Interviewer: The target is a putative short chain type protein from Sordariomycetes, possibly a single domain: MTADTISLAGQVAIVTGSGRENGIGAAIALALARNGANVAVNYVSEASASRAETVAKRLKAVGARATIVQADISTPEGAAKLVQKTLEAFETDKVDILGTIWPTL

The starting binder is a nanobody, numbered sequentially along its chain: EVQLLESGGGLVQPGGSLRLSCAASGRTISTFYMGWFRQAPGKGREFVATINWSGDFTYYGDSVKGRFTISRDNSKNTAYLQMNSLRAEDTAVYYCAASDKDYLVFDEPNSYNYWGQGTQVTVSS

Predicted structure:
């Protein structure tokens, strides 16, 4: 038995709304990363890119692979792009975990 | 299409400094992440540093943190790597990389879609 009570090692997660350092999405992304998941941090505008970069850096500090992905998930094309680019970034054919946080939170 | 050309490599003594340049042509790099990787003989490419469009975000590999500084000058279409306190284990071919992709894993080569030919850095007494 591994030392972990719960392990997400090697699993791939997308957490929307995770590009704000102090947001609920970033907190969920960090919790997943601490448990071994590889995490995609979504952001929409170039103005929010540096916040997403900072979140991704925090995830990497706890040992996770992390990617930032620019996609407007309010459209079907943007949602598809988020999934496609996450699969490319992590060189995988599946996403294991999807956390969705809409902007009203 | 962008082409990247590294310069500034050479032979240096331990404790010395070098500054590498990565000149881009074909397109401006003002919308690109720029990065540096290195490869020692018999090893895979190791992440060195990355910098975002504006330069307000940088990220470094653990082995170079505190000794190397990545920077960019978008008006000259050029990225730089200042290497201080050089050690024998810094000996490698140094590659400039760039990404205009909609995603980035900062320290993974597959996230970068443009590469230079490399410049040799040798740290030896």
């Amino acid at each position: 038995m591994t030392a972990d009570t719960i392990s997400l090692a090697g699993q791939v997660a997308i957490v929307t709304g995770s590009g704000r350092e102090n947001g609920i999405g970033a907190a969920i992304a960090l919790a997943l990363a601490r448990n071994g998941a590889n995490v995609a941090v979504n952001y929409v505008s170039e103005a929010s890119a540096s916040r997403a970069e900072t979140v991704a850096k925090r995830l990497k500090a706890v040992g996770a692979r992390a990617t930032i992905v620019q996609a407007d998930i309010s459209t079907p094309e943007g949602a598809a792009k988020l999934v496609q680019k996450t699969l490319e970034a992590f060189e995988t054919d599946k996403v294991d975990i999807l956390g969705t946080i809409w902007p009203t939170l | 299409e962008v082409q990247l050309l590294e310069s500034g490599g050479g032979l240096v003594q331990p404790g010395g400094s070098l500054r590498l340049s990565c000149a881009a042509s074909g397109r401006t790099i003002s919308t690109f992440y720029m990065g540096w990787f290195r490869q020692a003989p018999g090893k895979g490419r190791e992440f060195v540093a990355t910098i975002n469009w504006s330069g307000d975000f940088t990220y470094y590999g653990d082995s170079v943190k505190g000794r190397f500084t990545i920077s960019r000058d978008n008006s000259k279409n050029t990225a730089y790597l200042q290497m201080n306190s050089l050690r024998a284990e810094d000996t490698a071919v140094y590659y400039c990389a760039a990404s205009d992709k909609d995603y980035l894993v900062f320290d993974e080569p597959n996230s970068y879609n443009y590469w230079g030919q490399g410049t040799q850095v040798t740290v030896s007494s």

Where does it sit?

Designer: Its CDR3 loop pairs backbone to backbone with a target strand at Ile68 and Gln70, while CDR1 and CDR2 meet the target helix carrying Glu53 and Lys57. All structures and outcomes here are computed, not measured. Each trial alters the baseline, the best binder so far.

Interviewer: Binder Asn52 hydrogen-bonds to target Glu53, and binder Phe57 rests against target Glu53 and Lys57. Is Asn52Lys + Phe57His likely to reinforce the interaction?

Designer: No, it is likely much undermined. No reliable complex emerges, and either substitution could be responsible.

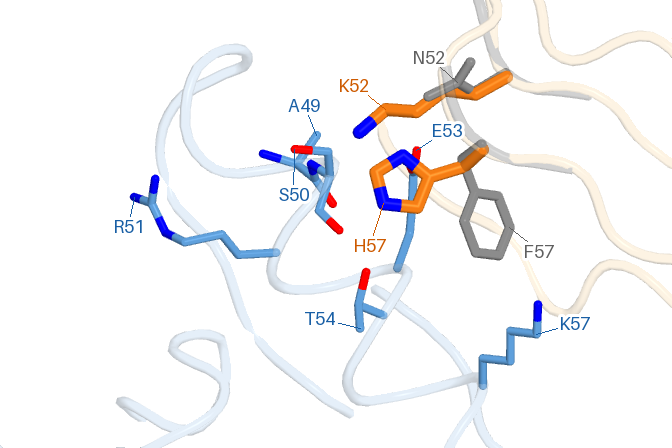
Asn52Lys + Phe57His overlaid on the earlier pose near target Glu53 and Lys57, with old side chains gray, new ones orange and target residues blue. Dashes in these pictures mark polar contacts in a single prediction; the text counts only contacts that most of the models share.

Interviewer: How does Phe57Tyr alone fare on that helix?

Designer: Far worse, in prediction, with no dependable placement. The site may not accommodate the added hydroxyl.

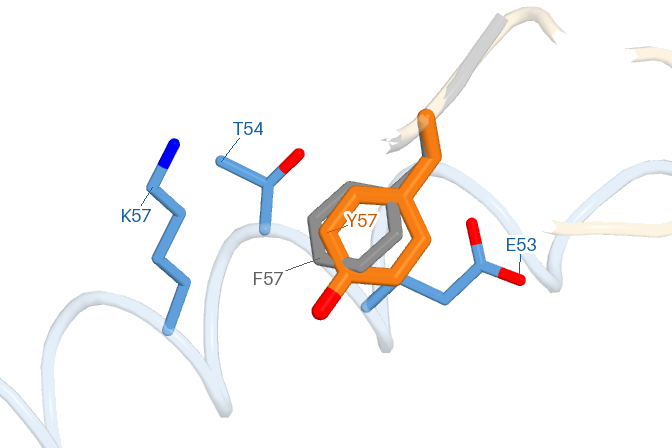
Phe57Tyr on the earlier pose, beside target Glu53, Thr54 and Lys57.

Interviewer: Binder Tyr33 hydrogen-bonds to target Glu53 and touches Ile68; binder Tyr103 lies against target Val69, Lys85, Glu88 and Ala89. Predict the consequence of Tyr33Asn + Tyr103Phe.

Designer: Probably much weaker engagement, with the pose unresolved. Asparagine may fall short of target Glu53, but the hydroxyl lost at binder position 103 could also matter.

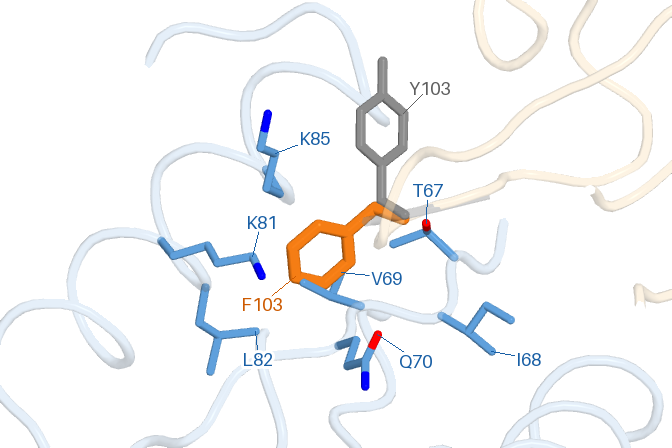
Tyr103Phe on the earlier pose, near target Val69 and Lys85.

Interviewer: Should Tyr33Phe, which removes only the hydroxyl, bind worse than the baseline?

Designer: Yes, that is the prediction. The ring still meets target Glu53 and Ile68, but its hydrogen bond is gone, which probably explains the decline. A new one from binder Asp56 to target Ser50 apparently cannot compensate.

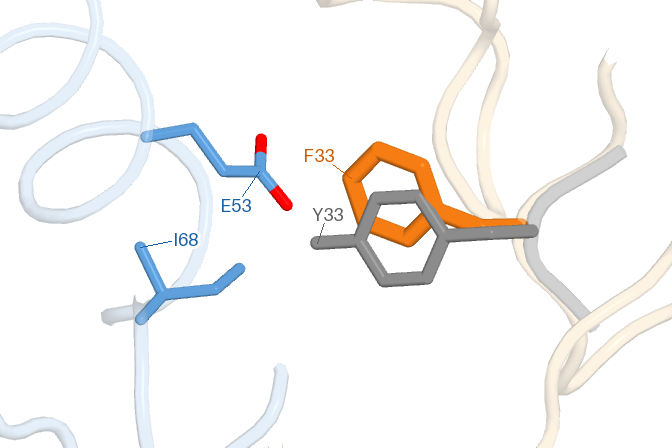
Tyr33Phe beside target Glu53 and Ile68.

Interviewer: Binder Asp56 sits near the like-charged target Glu53, and binder Leu104 makes backbone hydrogen bonds to target Thr67 and Ile68. Does Asp56Ser + Leu104Ala reinforce binding?

Designer: No, it likely undermines it. Serine grazes target Ser50 and alanine keeps the backbone bonds, but binder Tyr33 and Val105 leave target Ile68 and Ala66, respectively. Looser packing may outweigh any relief from repulsion.

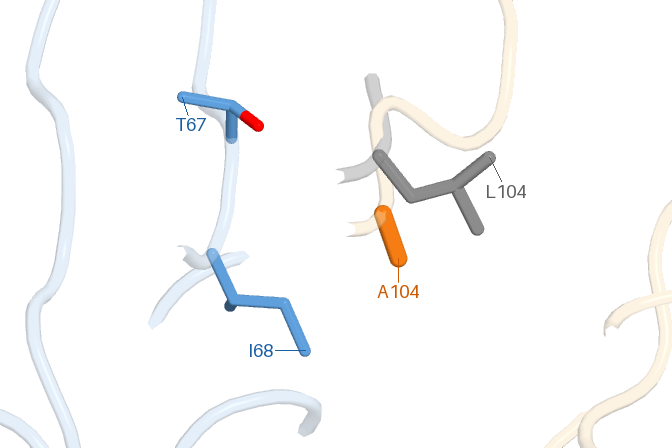
Leu104Ala beside target Thr67 and Ile68.

Interviewer: How does Leu104Pro fare at that strand?

Designer: It is predicted to fare far worse, without a credible pose. Proline lacks a backbone amide hydrogen, so it probably disrupts the strand pairing.

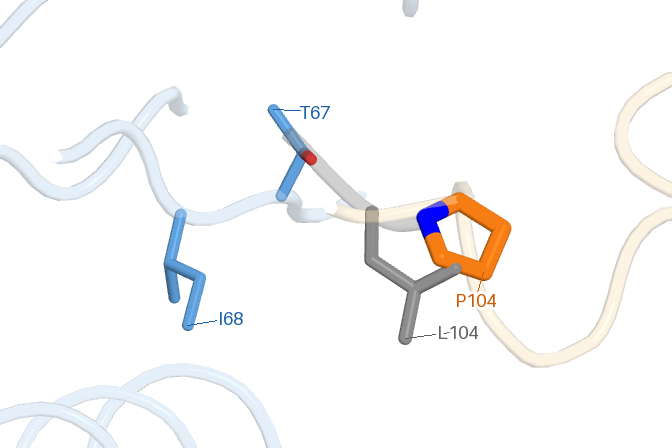
Leu104Pro with target Thr67 and Ile68.

Interviewer: Binder Asp102 pairs with target Gln70's backbone, touches Lys85 and forms a salt bridge with Lys81; binder Glu108 bridges to target Arg65. What follows from Asp102Leu + Glu108Gln?

Designer: Probably much weaker engagement, with no trustworthy placement. Removing both charges plausibly costs both salt bridges, though their separate importance is unknown.

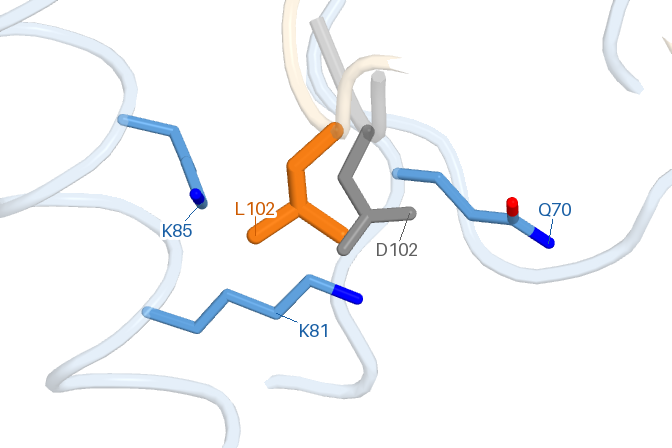
Asp102Leu on the earlier pose, near target Gln70, Lys81 and Lys85.

Interviewer: Binder Trp53 only brushes target Ala49, and binder Lys101 has no consistent partner. Should Trp53Pro + Lys101Arg bind worse?

Designer: No, it is expected to bind better, and it becomes the baseline. Neither new residue holds a lasting contact, so the contacts leave this gain unexplained.

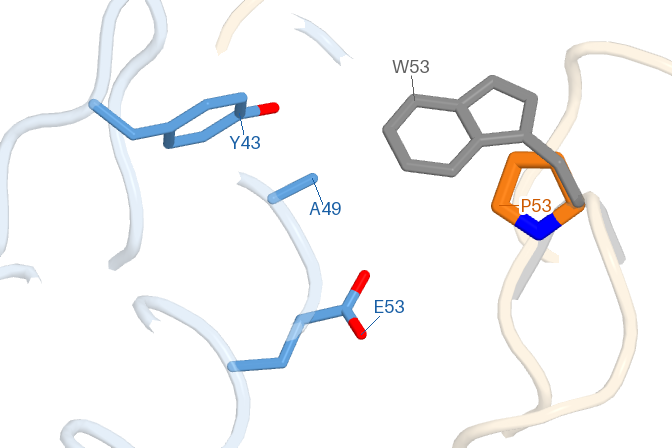
Trp53Pro near target Tyr43, Ala49 and Glu53.

Interviewer: Tyr33His + Phe57Lys replaces two rings that press on target Glu53. Is the interaction likely reinforced?

Designer: No, likely badly undermined, and the complex is uncertain. A positive charge near that glutamate seems a poor replacement for the original packing and hydrogen bonding.

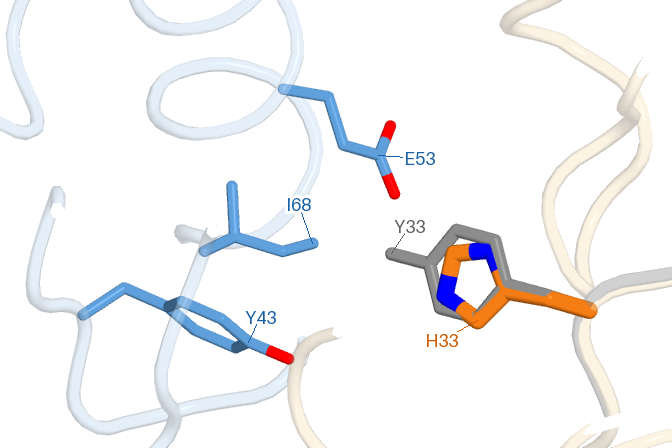
Tyr33His on the earlier pose, near target Tyr43, Glu53 and Ile68.

Interviewer: Binder Val105 nestles against target Ala66, Thr67 and Ala89. How does Val105Ile fare?

Designer: Better, by prediction, and it is carried forward. Isoleucine keeps those contacts and reaches target Phe90, while binder Leu104 now packs against target Ile68. The extra carbon probably fills spare hydrophobic space.

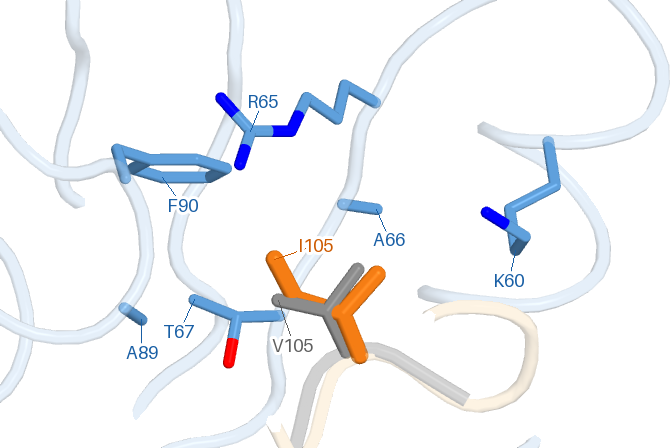
Val105Ile among target Ala66, Thr67, Ala89 and Phe90.

Interviewer: Neither Pro53 nor Ser99 of the binder steadily touches the target. Predict the consequence of Pro53Arg + Ser99Asn.

Designer: Probably stronger engagement, and both join the baseline. Arginine forms a salt bridge with target Glu46, while asparagine finds no regular partner. The bridge is a plausible reason, but neither substitution is tested alone.

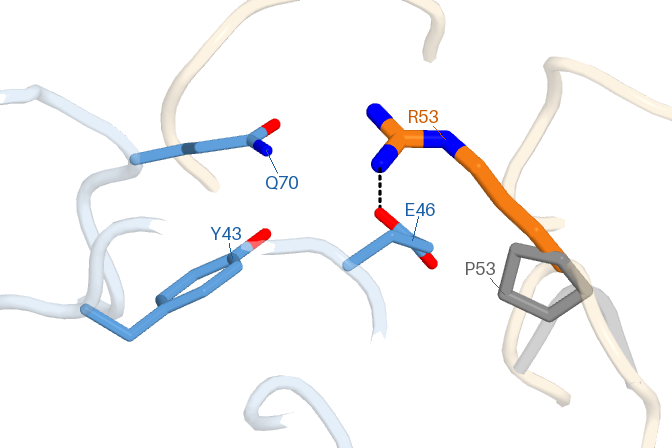
Pro53Arg near target Tyr43, Glu46 and Gln70.

Interviewer: Binder Phe57 covers target Glu53 and Lys57, and binder Phe106 covers target Glu53 and Ala56. Should Phe57Asp + Phe106Asp bind worse?

Designer: Yes, far worse is expected, with no convincing pose. Two carboxylates probably sacrifice packing and repel target Glu53.

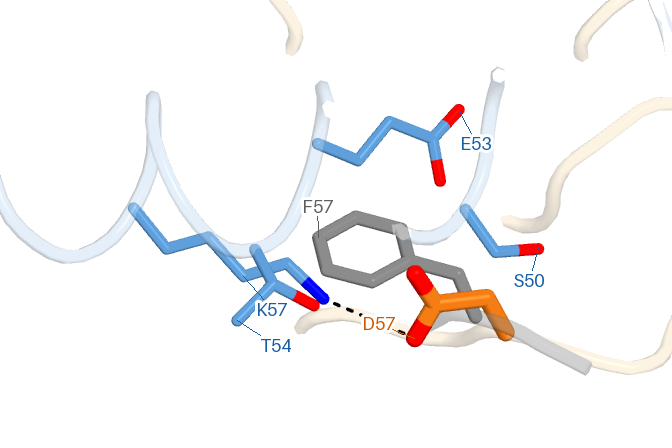
Phe57Asp near target Ser50, Glu53, Thr54 and Lys57.

Interviewer: Binder Asp107 forms a salt bridge with target Lys60. Is Asp107Tyr likely to reinforce the interaction?

Designer: No, it likely undermines it severely. Tyrosine lies against target Asp93 instead, and binder Phe106 loses target Glu53. The charge pair may help hold CDR3 in place.

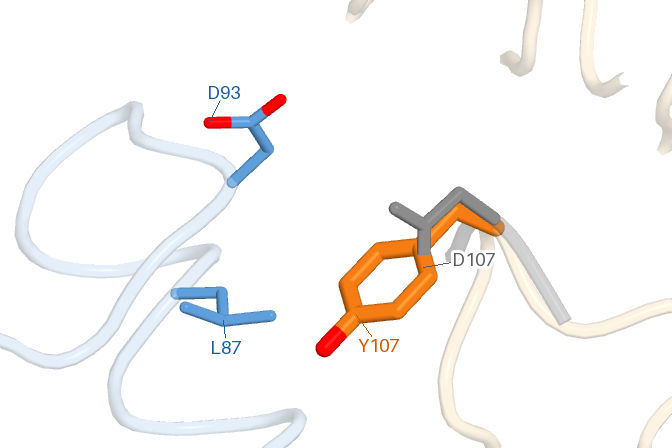
Asp107Tyr near target Leu87 and Asp93, with the old binder overlaid on the new pose.

Interviewer: Binder Leu104 now packs against target Ile68 besides bonding to the strand. How does Leu104Asp fare?

Designer: Far worse, as modelled. Aspartate keeps those contacts, though binder Tyr33 loses target Ile68. Placing a charge against that hydrophobic side chain is probably costly.

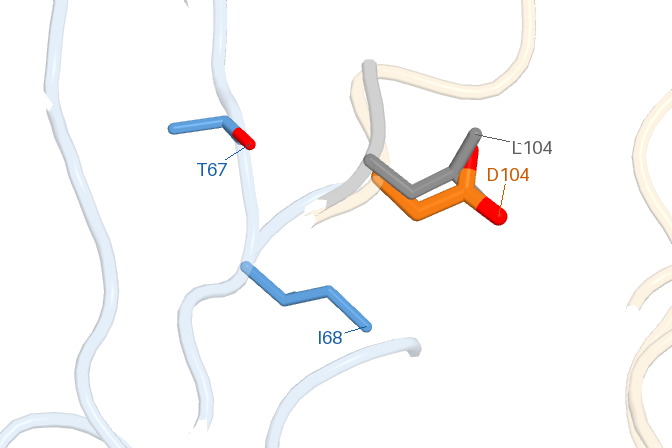
Leu104Asp beside target Thr67 and Ile68.

Interviewer: Binder Tyr59 leans on target Lys57 and Lys60, and binder Tyr103 spans target Val69 and the helix around Lys85. What do you predict for Tyr59Gly + Tyr103His?

Designer: Probably much weaker engagement. Histidine retains its neighbours, but glycine loses contact. Among other shifts, binder Phe106 trades target Glu53 and Ala56 for Lys57 and Lys60. Removing a ring may unsettle this face, although histidine could contribute.

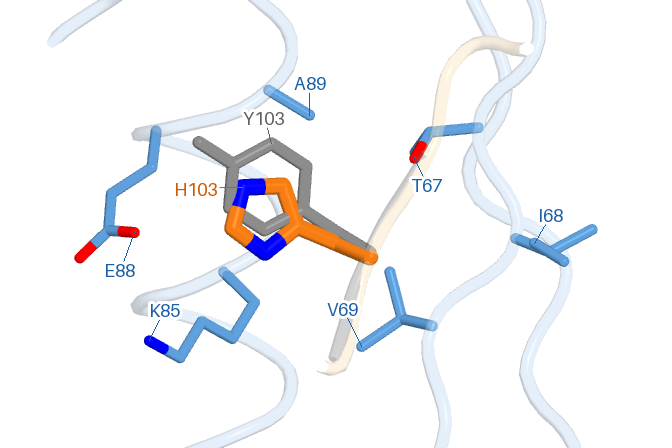
Tyr103His among target Val69, Lys85, Glu88 and Ala89.

Interviewer: Leu104Ile + Phe106Leu changes the side chain on target Ile68 and the ring on target Glu53 and Ala56. Should it bind worse?

Designer: No, it is expected to bind about the same, so the baseline stays. Isoleucine preserves the strand contacts, and the new leucine meets target Ile68 as binder Tyr33 leaves it. One hydrophobic arrangement seems to stand in for another.

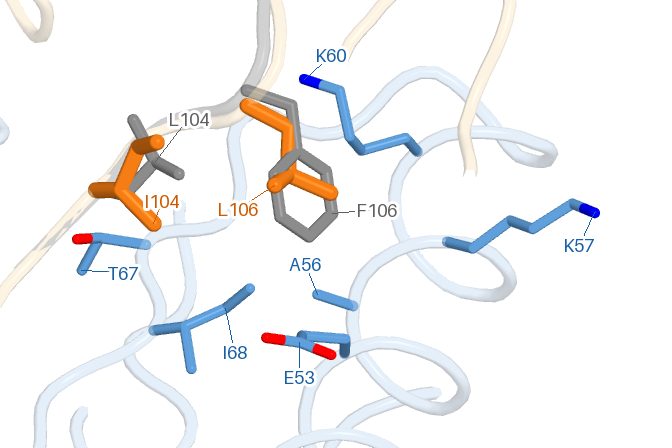
Leu104Ile + Phe106Leu near target Glu53, Ala56, Thr67 and Ile68.

Interviewer: With binder Phe57 on the helix and Leu104 on the strand, is Phe57Glu + Leu104Trp likely to reinforce binding?

Designer: No, binding is likely greatly undermined. Glutamate only skims target Ser50 and Glu53. Tryptophan keeps the strand contacts and reaches target Glu53, but binder Tyr33 and Tyr59 lose target Ile68 and Lys60, respectively. Repulsion, crowding or both could be responsible.

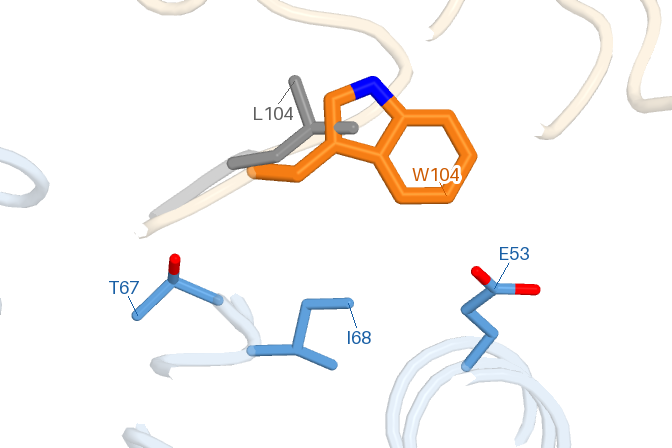
Leu104Trp beside target Glu53, Thr67 and Ile68.

Interviewer: Binder Tyr33 bonds to target Glu53 and touches Ile68, while binder Asp107 pairs with target Lys60. How does Tyr33Arg + Asp107Leu fare?

Designer: It is computed to fare far worse, and no reliable pose emerges. Each position has already suffered from a single substitution, so losing the tyrosine's hydrogen bond and the aspartate's salt bridge could both contribute.

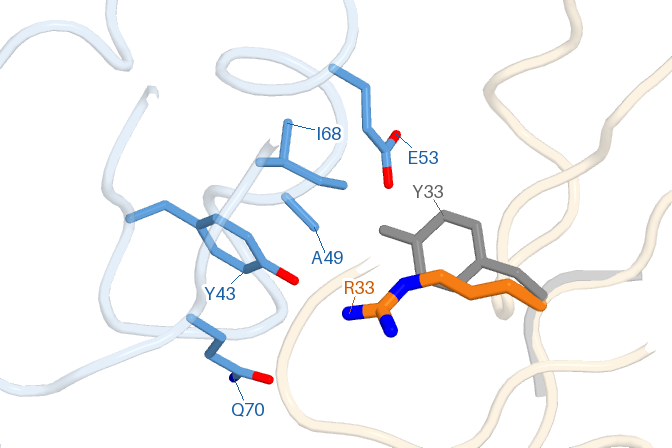
Tyr33Arg on the earlier pose, near target Tyr43, Glu53 and Ile68.

Interviewer: Predict the consequence of Leu104Thr, where leucine bonds to the strand and rests on target Ile68.

Designer: Probably much weaker engagement. The backbone bonds survive, but that packing disappears, and binder Tyr33 and Phe106 lose target Ile68 and Ala56, respectively. A small polar side chain probably cannot support this hydrophobic cluster.

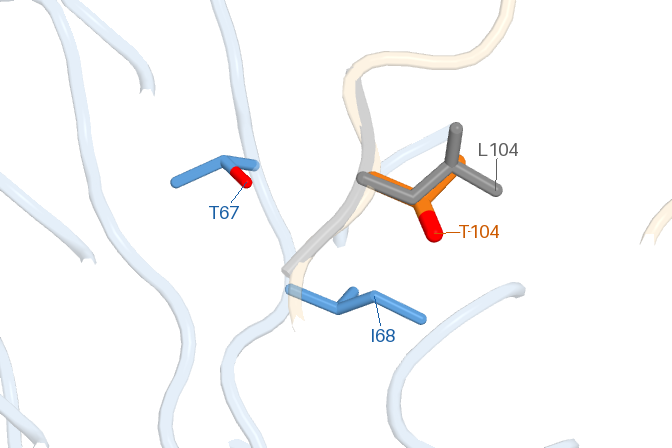
Leu104Thr beside target Thr67 and Ile68.

Interviewer: Which design comes out best overall?

Designer: The one carrying Trp53Arg + Ser99Asn + Lys101Arg + Val105Ile, which is predicted to bind far better than the start, with a confidently modelled interface: EVQLLESGGGLVQPGGSLRLSCAASGRTISTFYMGWFRQAPGKGREFVATINRSGDFTYYGDSVKGRFTISRDNSKNTAYLQMNSLRAEDTAVYYCAANDRDYLIFDEPNSYNYWGQGTQVTVSS

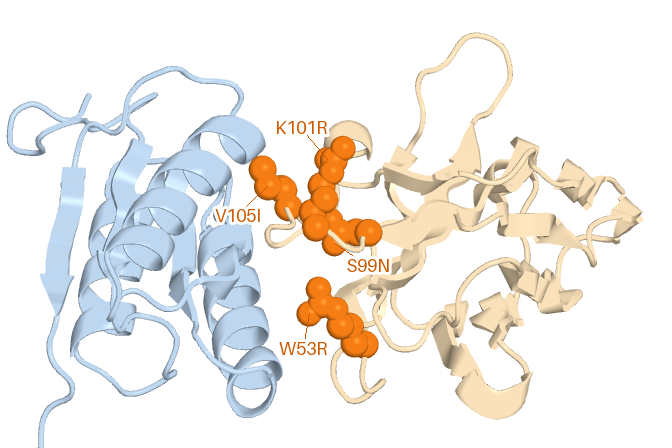
The final complex, with the target pale blue, the binder pale orange and the side chains that differ from the start as orange spheres.

Interviewer: What does this target want from a binder?

Designer: The predictions favor a CDR3 paired with the target strand through the backbone at binder positions 102 and 104. Position 104 suits a medium hydrophobic side chain, leucine or perhaps isoleucine, and isoleucine at 105 reaches target Phe90. Against the helix bearing target Glu53, they favor binder Tyr33 with its hydroxyl and Phe57 without one. Binder Asn52, Tyr59 and Tyr103 look worth keeping, as does a hydrophobic residue at 106, though none is varied alone.

Around that core, they favor complementary charges: binder Asp107 with target Lys60 and, less certainly, binder Asp102, Glu108 and Arg53 with target Lys81, Arg65 and Glu46, respectively. They disfavor proline, aspartate or threonine at binder position 104, and variants that trade the rings around target Glu53 for charges of either sign.